# Fitting a helical minibinder to a Halomonas exonuclease

This site posed a problem of mixed chemistry. Aromatic and aliphatic side chains lay among amides, charges and exposed loop backbone, so a binder had to cover greasy surface without stranding the polar groups beside it. The target was a 3'-5' exonuclease from Halomonas, possibly a single domain of it, and the binder was a 65-residue miniprotein presenting two helices and their connecting loop.

Target sequence: MADIQISFDIETLHTRADGVILSIAAAARVNGSLEVFYSHCGLESQHNRAFSQDTLNWWYKQPELWAKTRELCQEAEPLANVLRDLSRWYSGLGEDKDRLYPWGNGANFDLAFLEHAFDEQGVKCPWAYWTGRDLRTLEQIAKDLDVFESVERVGTHHDARDDAITQLLRIEKCLEAIHGCRTPATV

Starting binder: SRDEEEDERDEREIRSLFKAIIALLYELFENGAWNPKNPDYQLAQKLLKRLQRVRRRLRRRRARR

This is the structural model for those sequences.
């Protein structure tokens, strides 16, 4: 049974895990096919979540990106509904949840945000906390082994969907390169 | 109970403050007016501080139970 890597990217109004979430994207390859989750989150449902001044200042300097993001958030479902949809999508990727690995770039941002949001909203997080993975760590290992190779970006910067897909390609490239450094597993 | 009524009042205030802050952010960003000298920017900051105070009060009351 193959392990499934799920690449997450989120856009937020804070850098801490209790911050407002604007969008959630996830990308996975299942039996060769690219599977994507992408949703914006309704802001009014997030009245218990926080902003940071630095993050707000950053969005102010991105006027076209902000205008598009604001419109999508205004039409979006409440955060709890998005998280339930994400949980269903994630669990549908494979039957053994311990072989599904969620990734963040880094895990201490994307996964911490999502885990906090699941708990706060009373929605069951679909992954076990010990399955989380960190792309920054993986890429550094590949660099230390002198096997790191970059990948071409898919789409536009700061589009969570495109970023999640690009990150998946980075995960796959790094795992392939690192796997090539060792003798084949006997399992 | 009195604590439940106070919780409900604080929850309503939190939602109202948050909605007002979001509306100010939308307006200030769209009008290119997100800066510390703008009175509506200053209002948004004051509402954020009030929101934090109400959130803290609600958390402390709930922790007592």
């Amino acid at each position: 049974m193959a392990d499934i890597q799920i690449s997450f990217d989120i856009e937020t109004l804070h850098t801490r895990a209790d911050g407002v979430i604007l969008s959630i994207a996830a990308a996975a390859r299942v039996n060769g096919s690219l599977e994507v989750f992408y949703s914006h989150c309704g802001l009014e449902s997030q009245h218990n979540r926080a902003f940071s001044q630095d993050t707000l200042n950053w969005w102010y300097k991105q006027p076209e990106l902000w205008a598009k993001t604001r419109e999508l958030c205004q039409e979006a479902e409440p955060l709890a509904n998005v998280l339930r949809d994400l949980s269903r999508w994630y669990s549908g990727l494979g039957e053994d949840k311990d072989r599904l690995y969620p990734w963040g770039n880094g895990a201490n941002f994307d996964l911490a945000f999502l885990e906090h949001a699941f708990d706060e909203q009373g929605v069951k997080c679909p992954w076990a906390y010990w399955t989380g993975r960190d792309l920054r760590t993986l890429e550094q290992i590949a660099k230390d082994l002198d096997v790191f190779e970059s990948v071409e970006r898919v789409g536009t910067h700061h589009d969570a969907r495109d970023d999640a897909i690009t990150q998946l390609l980075r995960i796959e490239k790094c795992l392939e390169a690192i796997h090539g450094c060792r003798t084949p597993a006997t399992v | 109970s009195r604590d439940e009524e106070e919780d409900e009042r604080d929850e309503r205030e939190i939602r109202s403050l948050f909605k007002a802050i979001i509306a100010l952010l939308y307006e200030l960003f769209e009008n290119g007016a997100w800066n510390p000298k703008n009175p509506d920017y200053q209002l948004a900051q004051k509402l954020l501080k009030r929101l934090q105070r109400v959130r803290r009060r609600l958390r402390r009351r709930r922790a007592r139970r």

All structures and binding outcomes here were predicted by computation, and none was measured. Each mutant was made from the incumbent, the best design so far, and compared with it. Changes always refer to the binder.

## 1. G32Y/W34Y

In the binder's loop, the G32 backbone hydrogen-bonded to target Y60, while W34 lay against target L56 and Y60 and hydrogen-bonded to N57. Computed binding fell sharply, and the starting design stayed. Y32 now met target E64 and A67, and Y34 met Y60 and K61, with neither hydrogen bond surviving. The loop seemed to have shifted, though either change could have caused that.

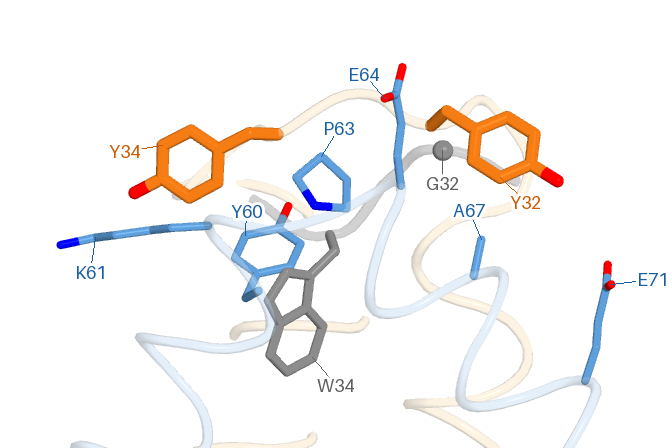
G32Y/W34Y near target Y60, K61, E64 and A67, with the old binder laid onto the new pose, old side chains gray, new ones orange and target residues blue. Only one of the repeated predictions is pictured each time, with dashes for its possible hydrogen bonds; the discussion ignores those that don't recur across predictions.

## 2. K19T/W34L

K19, on the first helix, rested against target E44, and W34 covered target L56 and Y60. Computed binding went far down, and the mutant had no reliable pose. Leucine lacks the indole's broad face and hydrogen-bond donor, a plausible cost, although the lysine was lost too.

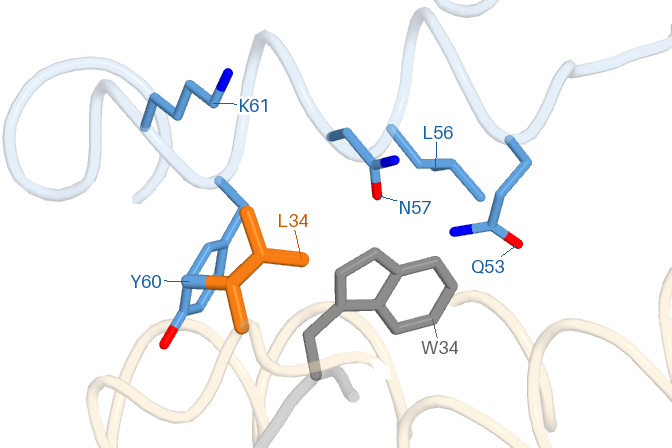
W34L beside target L56, N57 and Y60.

## 3. I22N/Q45R

I22, on the first helix, contacted target L43 and F51, and Q45, on the second, hydrogen-bonded to target Q53. The result was a large drop in computed binding, with no trustworthy placement of the binder. An amide would probably suit that greasy patch poorly, but the arginine may also have contributed.

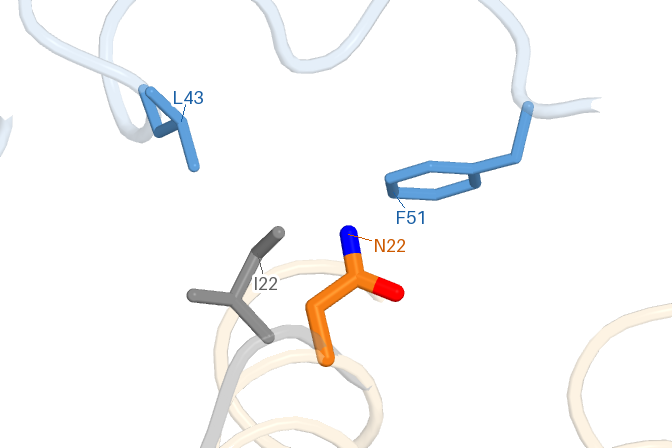
I22N near target L43 and F51, with the mutant laid onto the earlier design's pose.

## 4. R15L/E30Q

Both positions lay on the first helix, R15 against target H47 and E30 in a salt bridge with target R70. Computed binding dropped steeply. L15 still reached H47, but Q30 found no stable partner. Neutralizing the acid was the more visible loss, even though binder K19 gained a salt bridge to target E44.

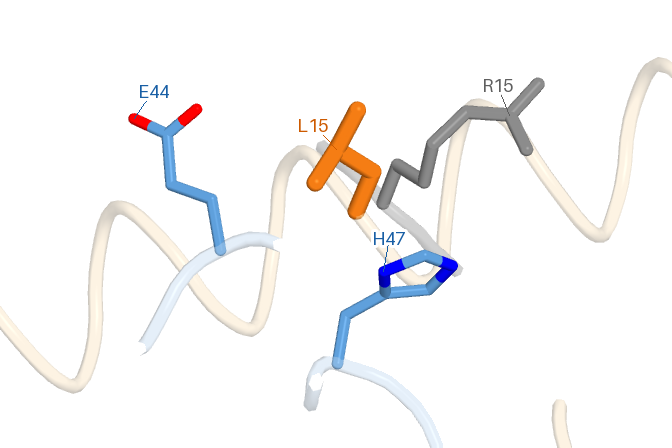
R15L beside target E44 and H47.

## 5. E11H/F18H

On the first helix, E11 only grazed target H47, whereas F18 nestled among target V20, E44, Q46, H47 and F51. This pair sent computed binding far down. H11 brushed target N48. H18 hydrogen-bonded to the target Q46 backbone but left V20 and E44, and binder R55 rearranged its loop contacts. A smaller, polar ring probably filled the hollow less well.

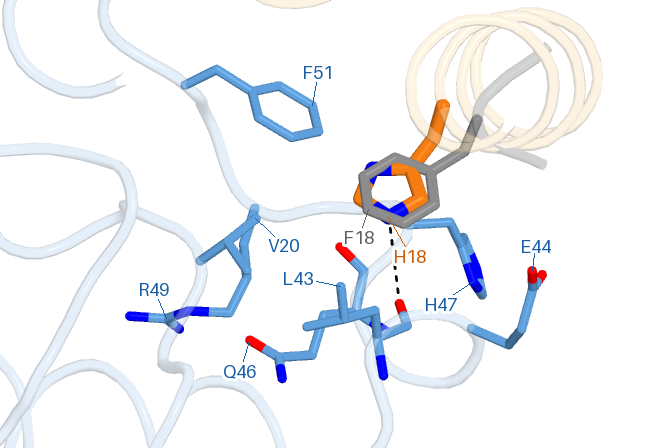
F18H among target V20, E44, Q46, H47 and F51.

## 6. E30D/L48M

E30 paired with target R70, and L48, on the second helix, leaned on target F51. Computed binding went up, and this mutant became the incumbent. D30 kept the salt bridge with a shorter side chain, while M48 only skimmed target L56. A less flexible acid may cost less to hold in place, but the contacts offered no clear explanation for the gain.

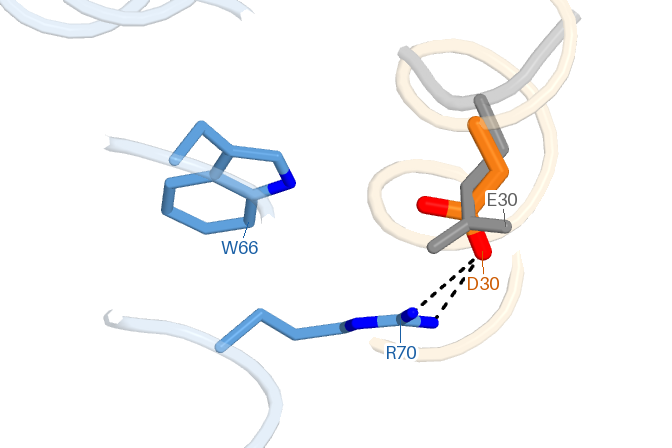
E30D near target W66 and R70.

## 7. R15I/Y41L

R15 lay against target H47, and Y41, on the second helix, hydrogen-bonded to target Q53. Computed binding declined heavily, so the pair was dropped. I15 retained the histidine contact, but L41 made no lasting contact with the target. Removing the tyrosine hydroxyl was a likely cost, though it was not tested alone.

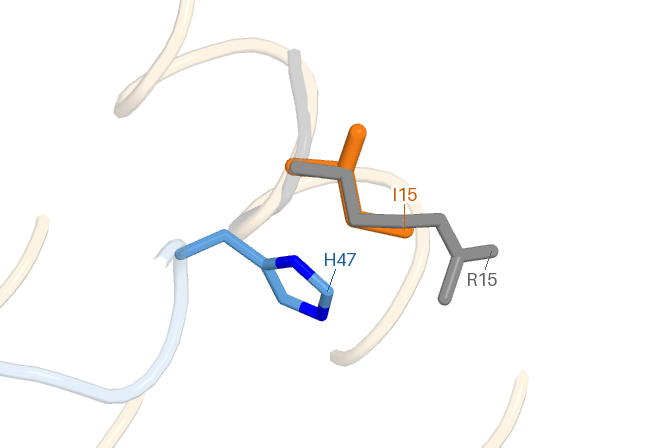
R15I beside target H47.

## 8. F18L/L28R

In the incumbent's first helix, F18 contacted target V20, Q46, H47 and F51, while L28 scarcely reached target Y60. Computed binding plunged, and no dependable pose emerged. Together with the earlier histidine, this suggested that position 18 needed both size and hydrophobicity, although the new charge at 28 could also have hurt.

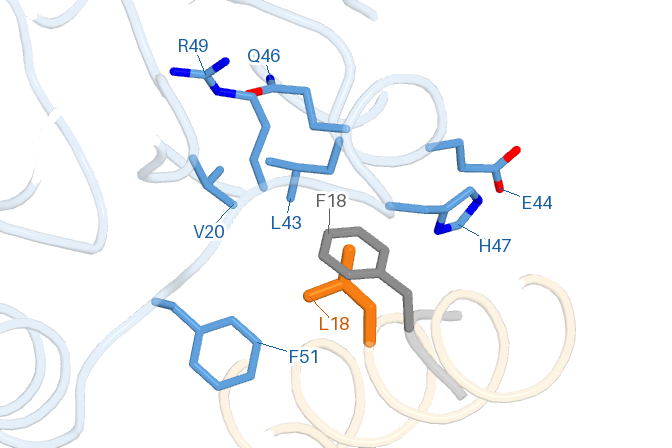
F18L among target V20, Q46, H47 and F51.

## 9. G32R/R55Q

G32 held target Y60 through its backbone. R55, on the second helix, hydrogen-bonded to the backbone of target H47 and R49 and rested on N48. Computed binding rose, and both changes joined E30D/L48M in a new incumbent.

R32 preserved the backbone bond, added one to the backbone of Y60, and lay against target Y60 and P63. Q55 reproduced the old arginine's contacts without its charge, and binder M48 settled onto target L56. Either the added loop contacts or a neutral donor near target R49 might have helped.

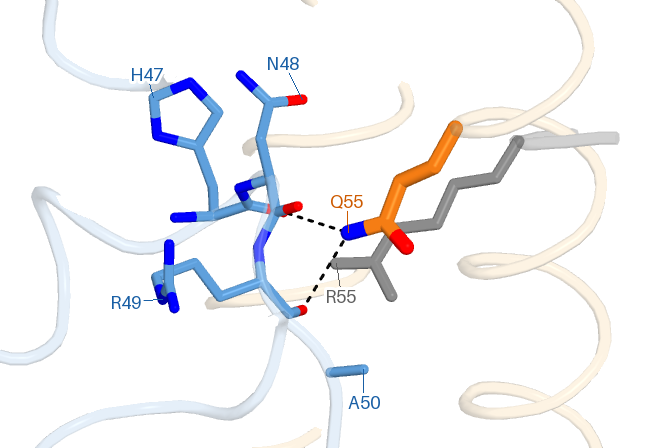
R55Q beside target H47, N48 and R49.

## 10. L25T/R59K

L25, on the first helix, bridged target F51 and L56, and R59, on the second, grazed target N48. Computed binding held roughly level, leaving the incumbent in place. T25 only brushed L56, and K59 had no steady partner. Binder F29 regained contact with target L56, perhaps compensating for the smaller threonine.

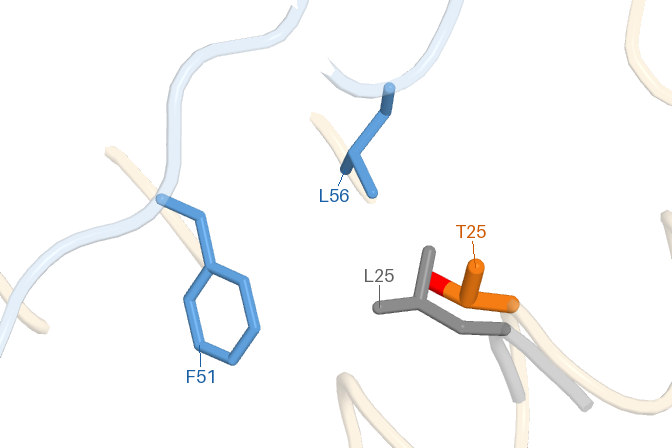
L25T near target F51 and L56.

## 11. A33K/M48I

The backbone of loop residue A33 hydrogen-bonded to target Y60, and M48 touched target F51 and L56. There was little change in computed binding, and neither substitution was kept. K33 merely skimmed Y60, and I48 contacted only F51. The lost contacts were apparently dispensable.

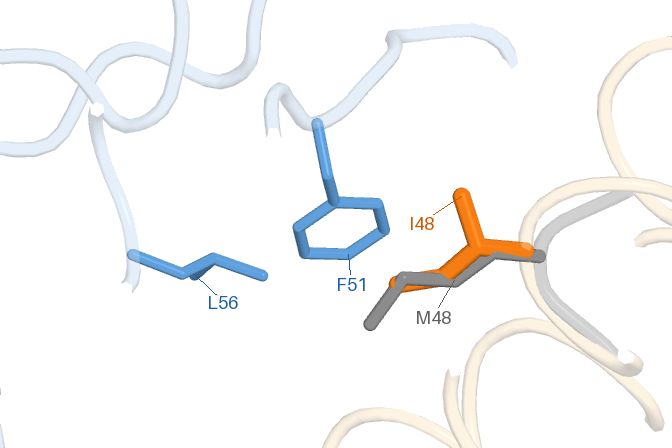
M48I near target F51 and L56.

## 12. I14V/R32K

I14, on the first helix, met target H47, while R32 engaged target Y60 and P63. Computed binding stayed about the same, as did the choice of incumbent. V14 still met H47, but K32 retained only its backbone bond to Y60. That argued against the arginine's extra contacts being the whole reason for the earlier rise.

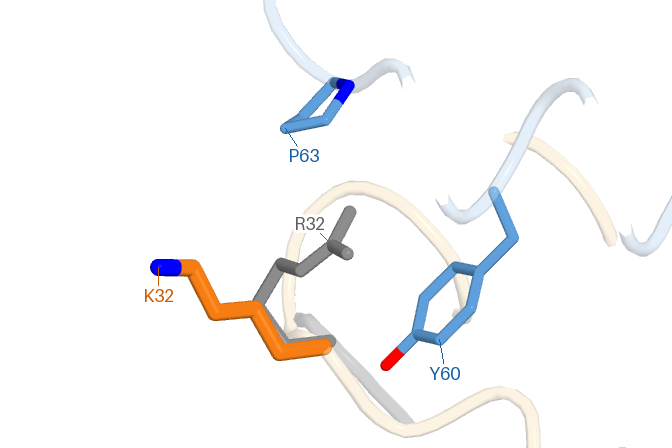
R32K beside target Y60 and P63.

## 13. K19L/F29I

K19 by now barely reached target E44, whereas F29, late in the first helix, sat against target W59, Y60 and W66. Computed binding went down by a wide margin. L19 rested on E44, but I29 lost W59, and binder R32 and A33 gave up hydrogen bonds to Y60. A branched aliphatic group probably could not replace a flat ring in this aromatic cluster.

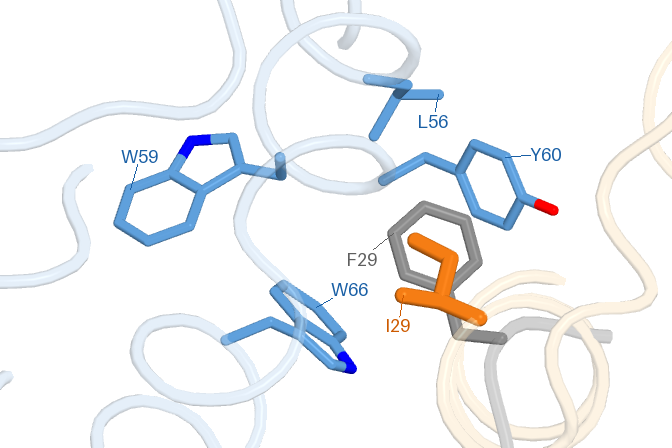
F29I among target W59, Y60 and W66.

## 14. E11K/F29V

E11 lightly touched target H47 and N48, and F29 occupied the aromatic cluster. A large fall in computed binding followed. K11 had no persistent contact, and V29 met target Y60, P63 and W66 but missed W59. Binder R32 again lost part of its hold, suggesting that the phenyl ring helped position the loop.

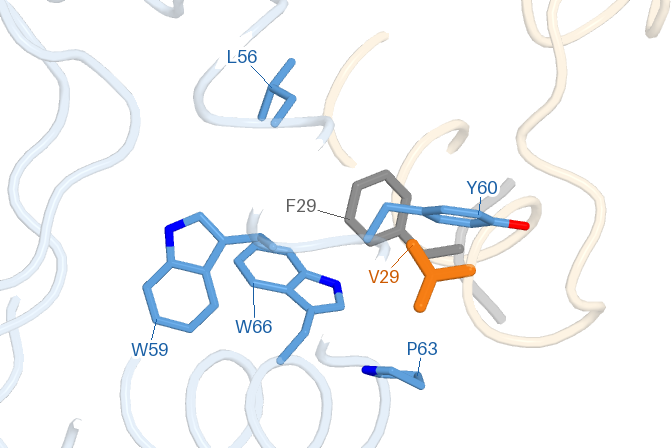
F29V among target W59, Y60, P63 and W66.

## 15. W34M/Q45H

W34 covered target L56 and Y60 and hydrogen-bonded to N57, while Q45 hydrogen-bonded to target Q53. Computed binding went down, though less drastically than in the earlier W34 mutants. M34 kept the nonpolar contacts but lost N57, and H45 only grazed Q53. Packing alone seemed insufficient to replace these hydrogen bonds.

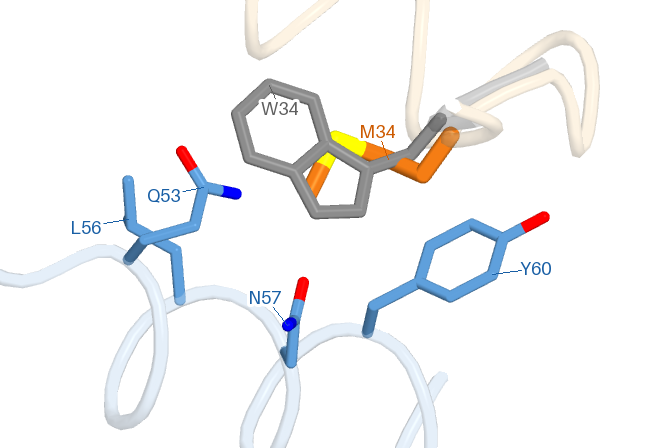
W34M near target Q53, L56, N57 and Y60.

## 16. R15K/F29V

R15 leaned on target H47, and F29 on target W59, Y60 and W66. Computed binding sank far below the incumbent's. K15 kept its contact, but V29 reached only target P63 and W66, and binder R32 let go of Y60. Similar damage with different companion changes pointed to the missing phenyl ring.

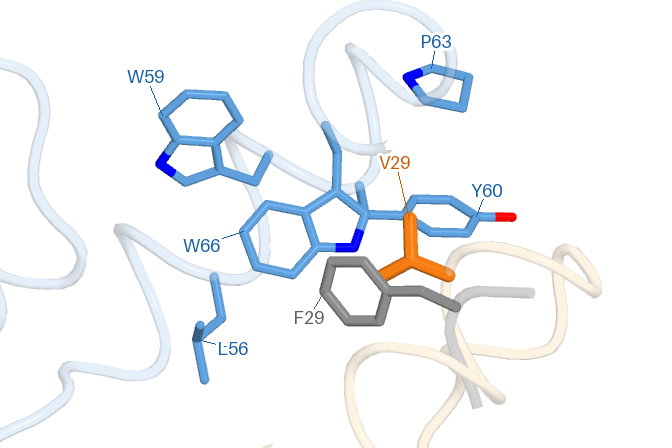
F29V near target W59, Y60, P63 and W66.

## 17. L25M/L51K

L25 contacted target F51 and L56, while binder L51, on the second helix, brushed target H47, R49 and F51. Computed binding was essentially unchanged, and the incumbent stood. M25 traded F51 for target W66, and K51 hydrogen-bonded to the backbone of target H47 and R49. Losses elsewhere, including the bond from binder Q45 to target Q53, may have offset these gains.

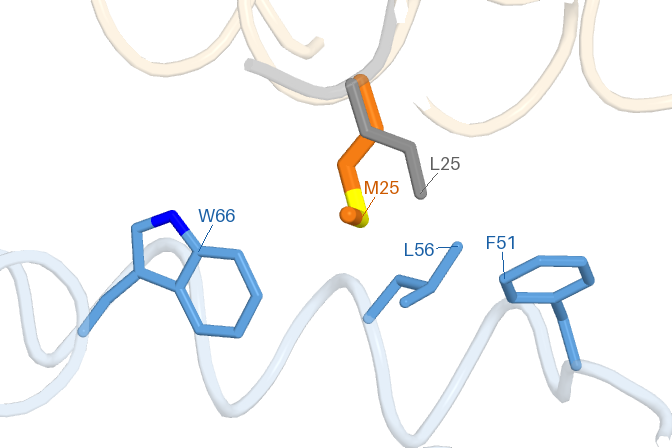
L25M near target F51, L56 and W66.

## What this target wants

The best design was the ninth mutant, carrying E30D/G32R/L48M/R55Q. Its computed binding exceeded that of the start, and its interface was confidently predicted.

Final binder: SRDEEEDERDEREIRSLFKAIIALLYELFDNRAWNPKNPDYQLAQKLMKRLQRVQRRLRRRRARR

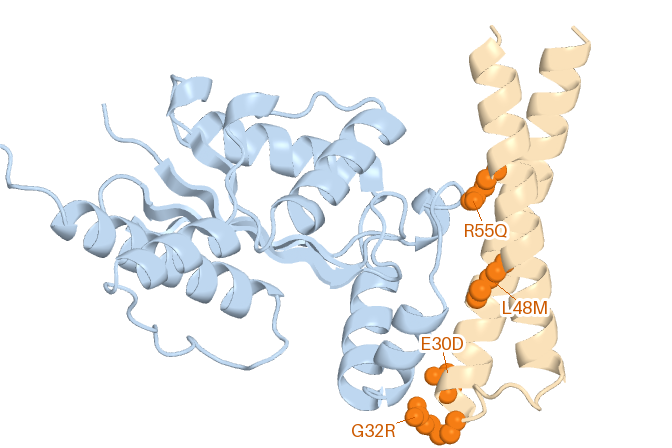
The final complex, with the target pale blue, the binder pale orange and side chains that differ from the start as orange spheres.

Because changes came in pairs, individual preferences remained inferences. The predictions favored large aromatic anchors: binder F18 in the hollow by target V20, H47 and F51, binder F29 against target W59, Y60 and W66, and binder W34 over target L56 and Y60, bonded to N57. Between them, they favored nonpolar side chains such as binder I22 and M48 on target F51.

Around that core, the models preferred an acid at binder position 30 for target R70, hydrogen-bonding side chains at 41 and 45 for target Q53, and a donor such as glutamine at 55 for the target's H47–R49 backbone. Arginine or lysine served at 32, and positions 14, 25, 33, 48, 51 and 59 tolerated substitution. Every mutant replacing binder R15 fared badly, although its own contacts did not show why. Above all, the predictions argued against shrinking the aromatic anchors, putting an amide at 22, or removing the binder's partners for target R70 and Q53.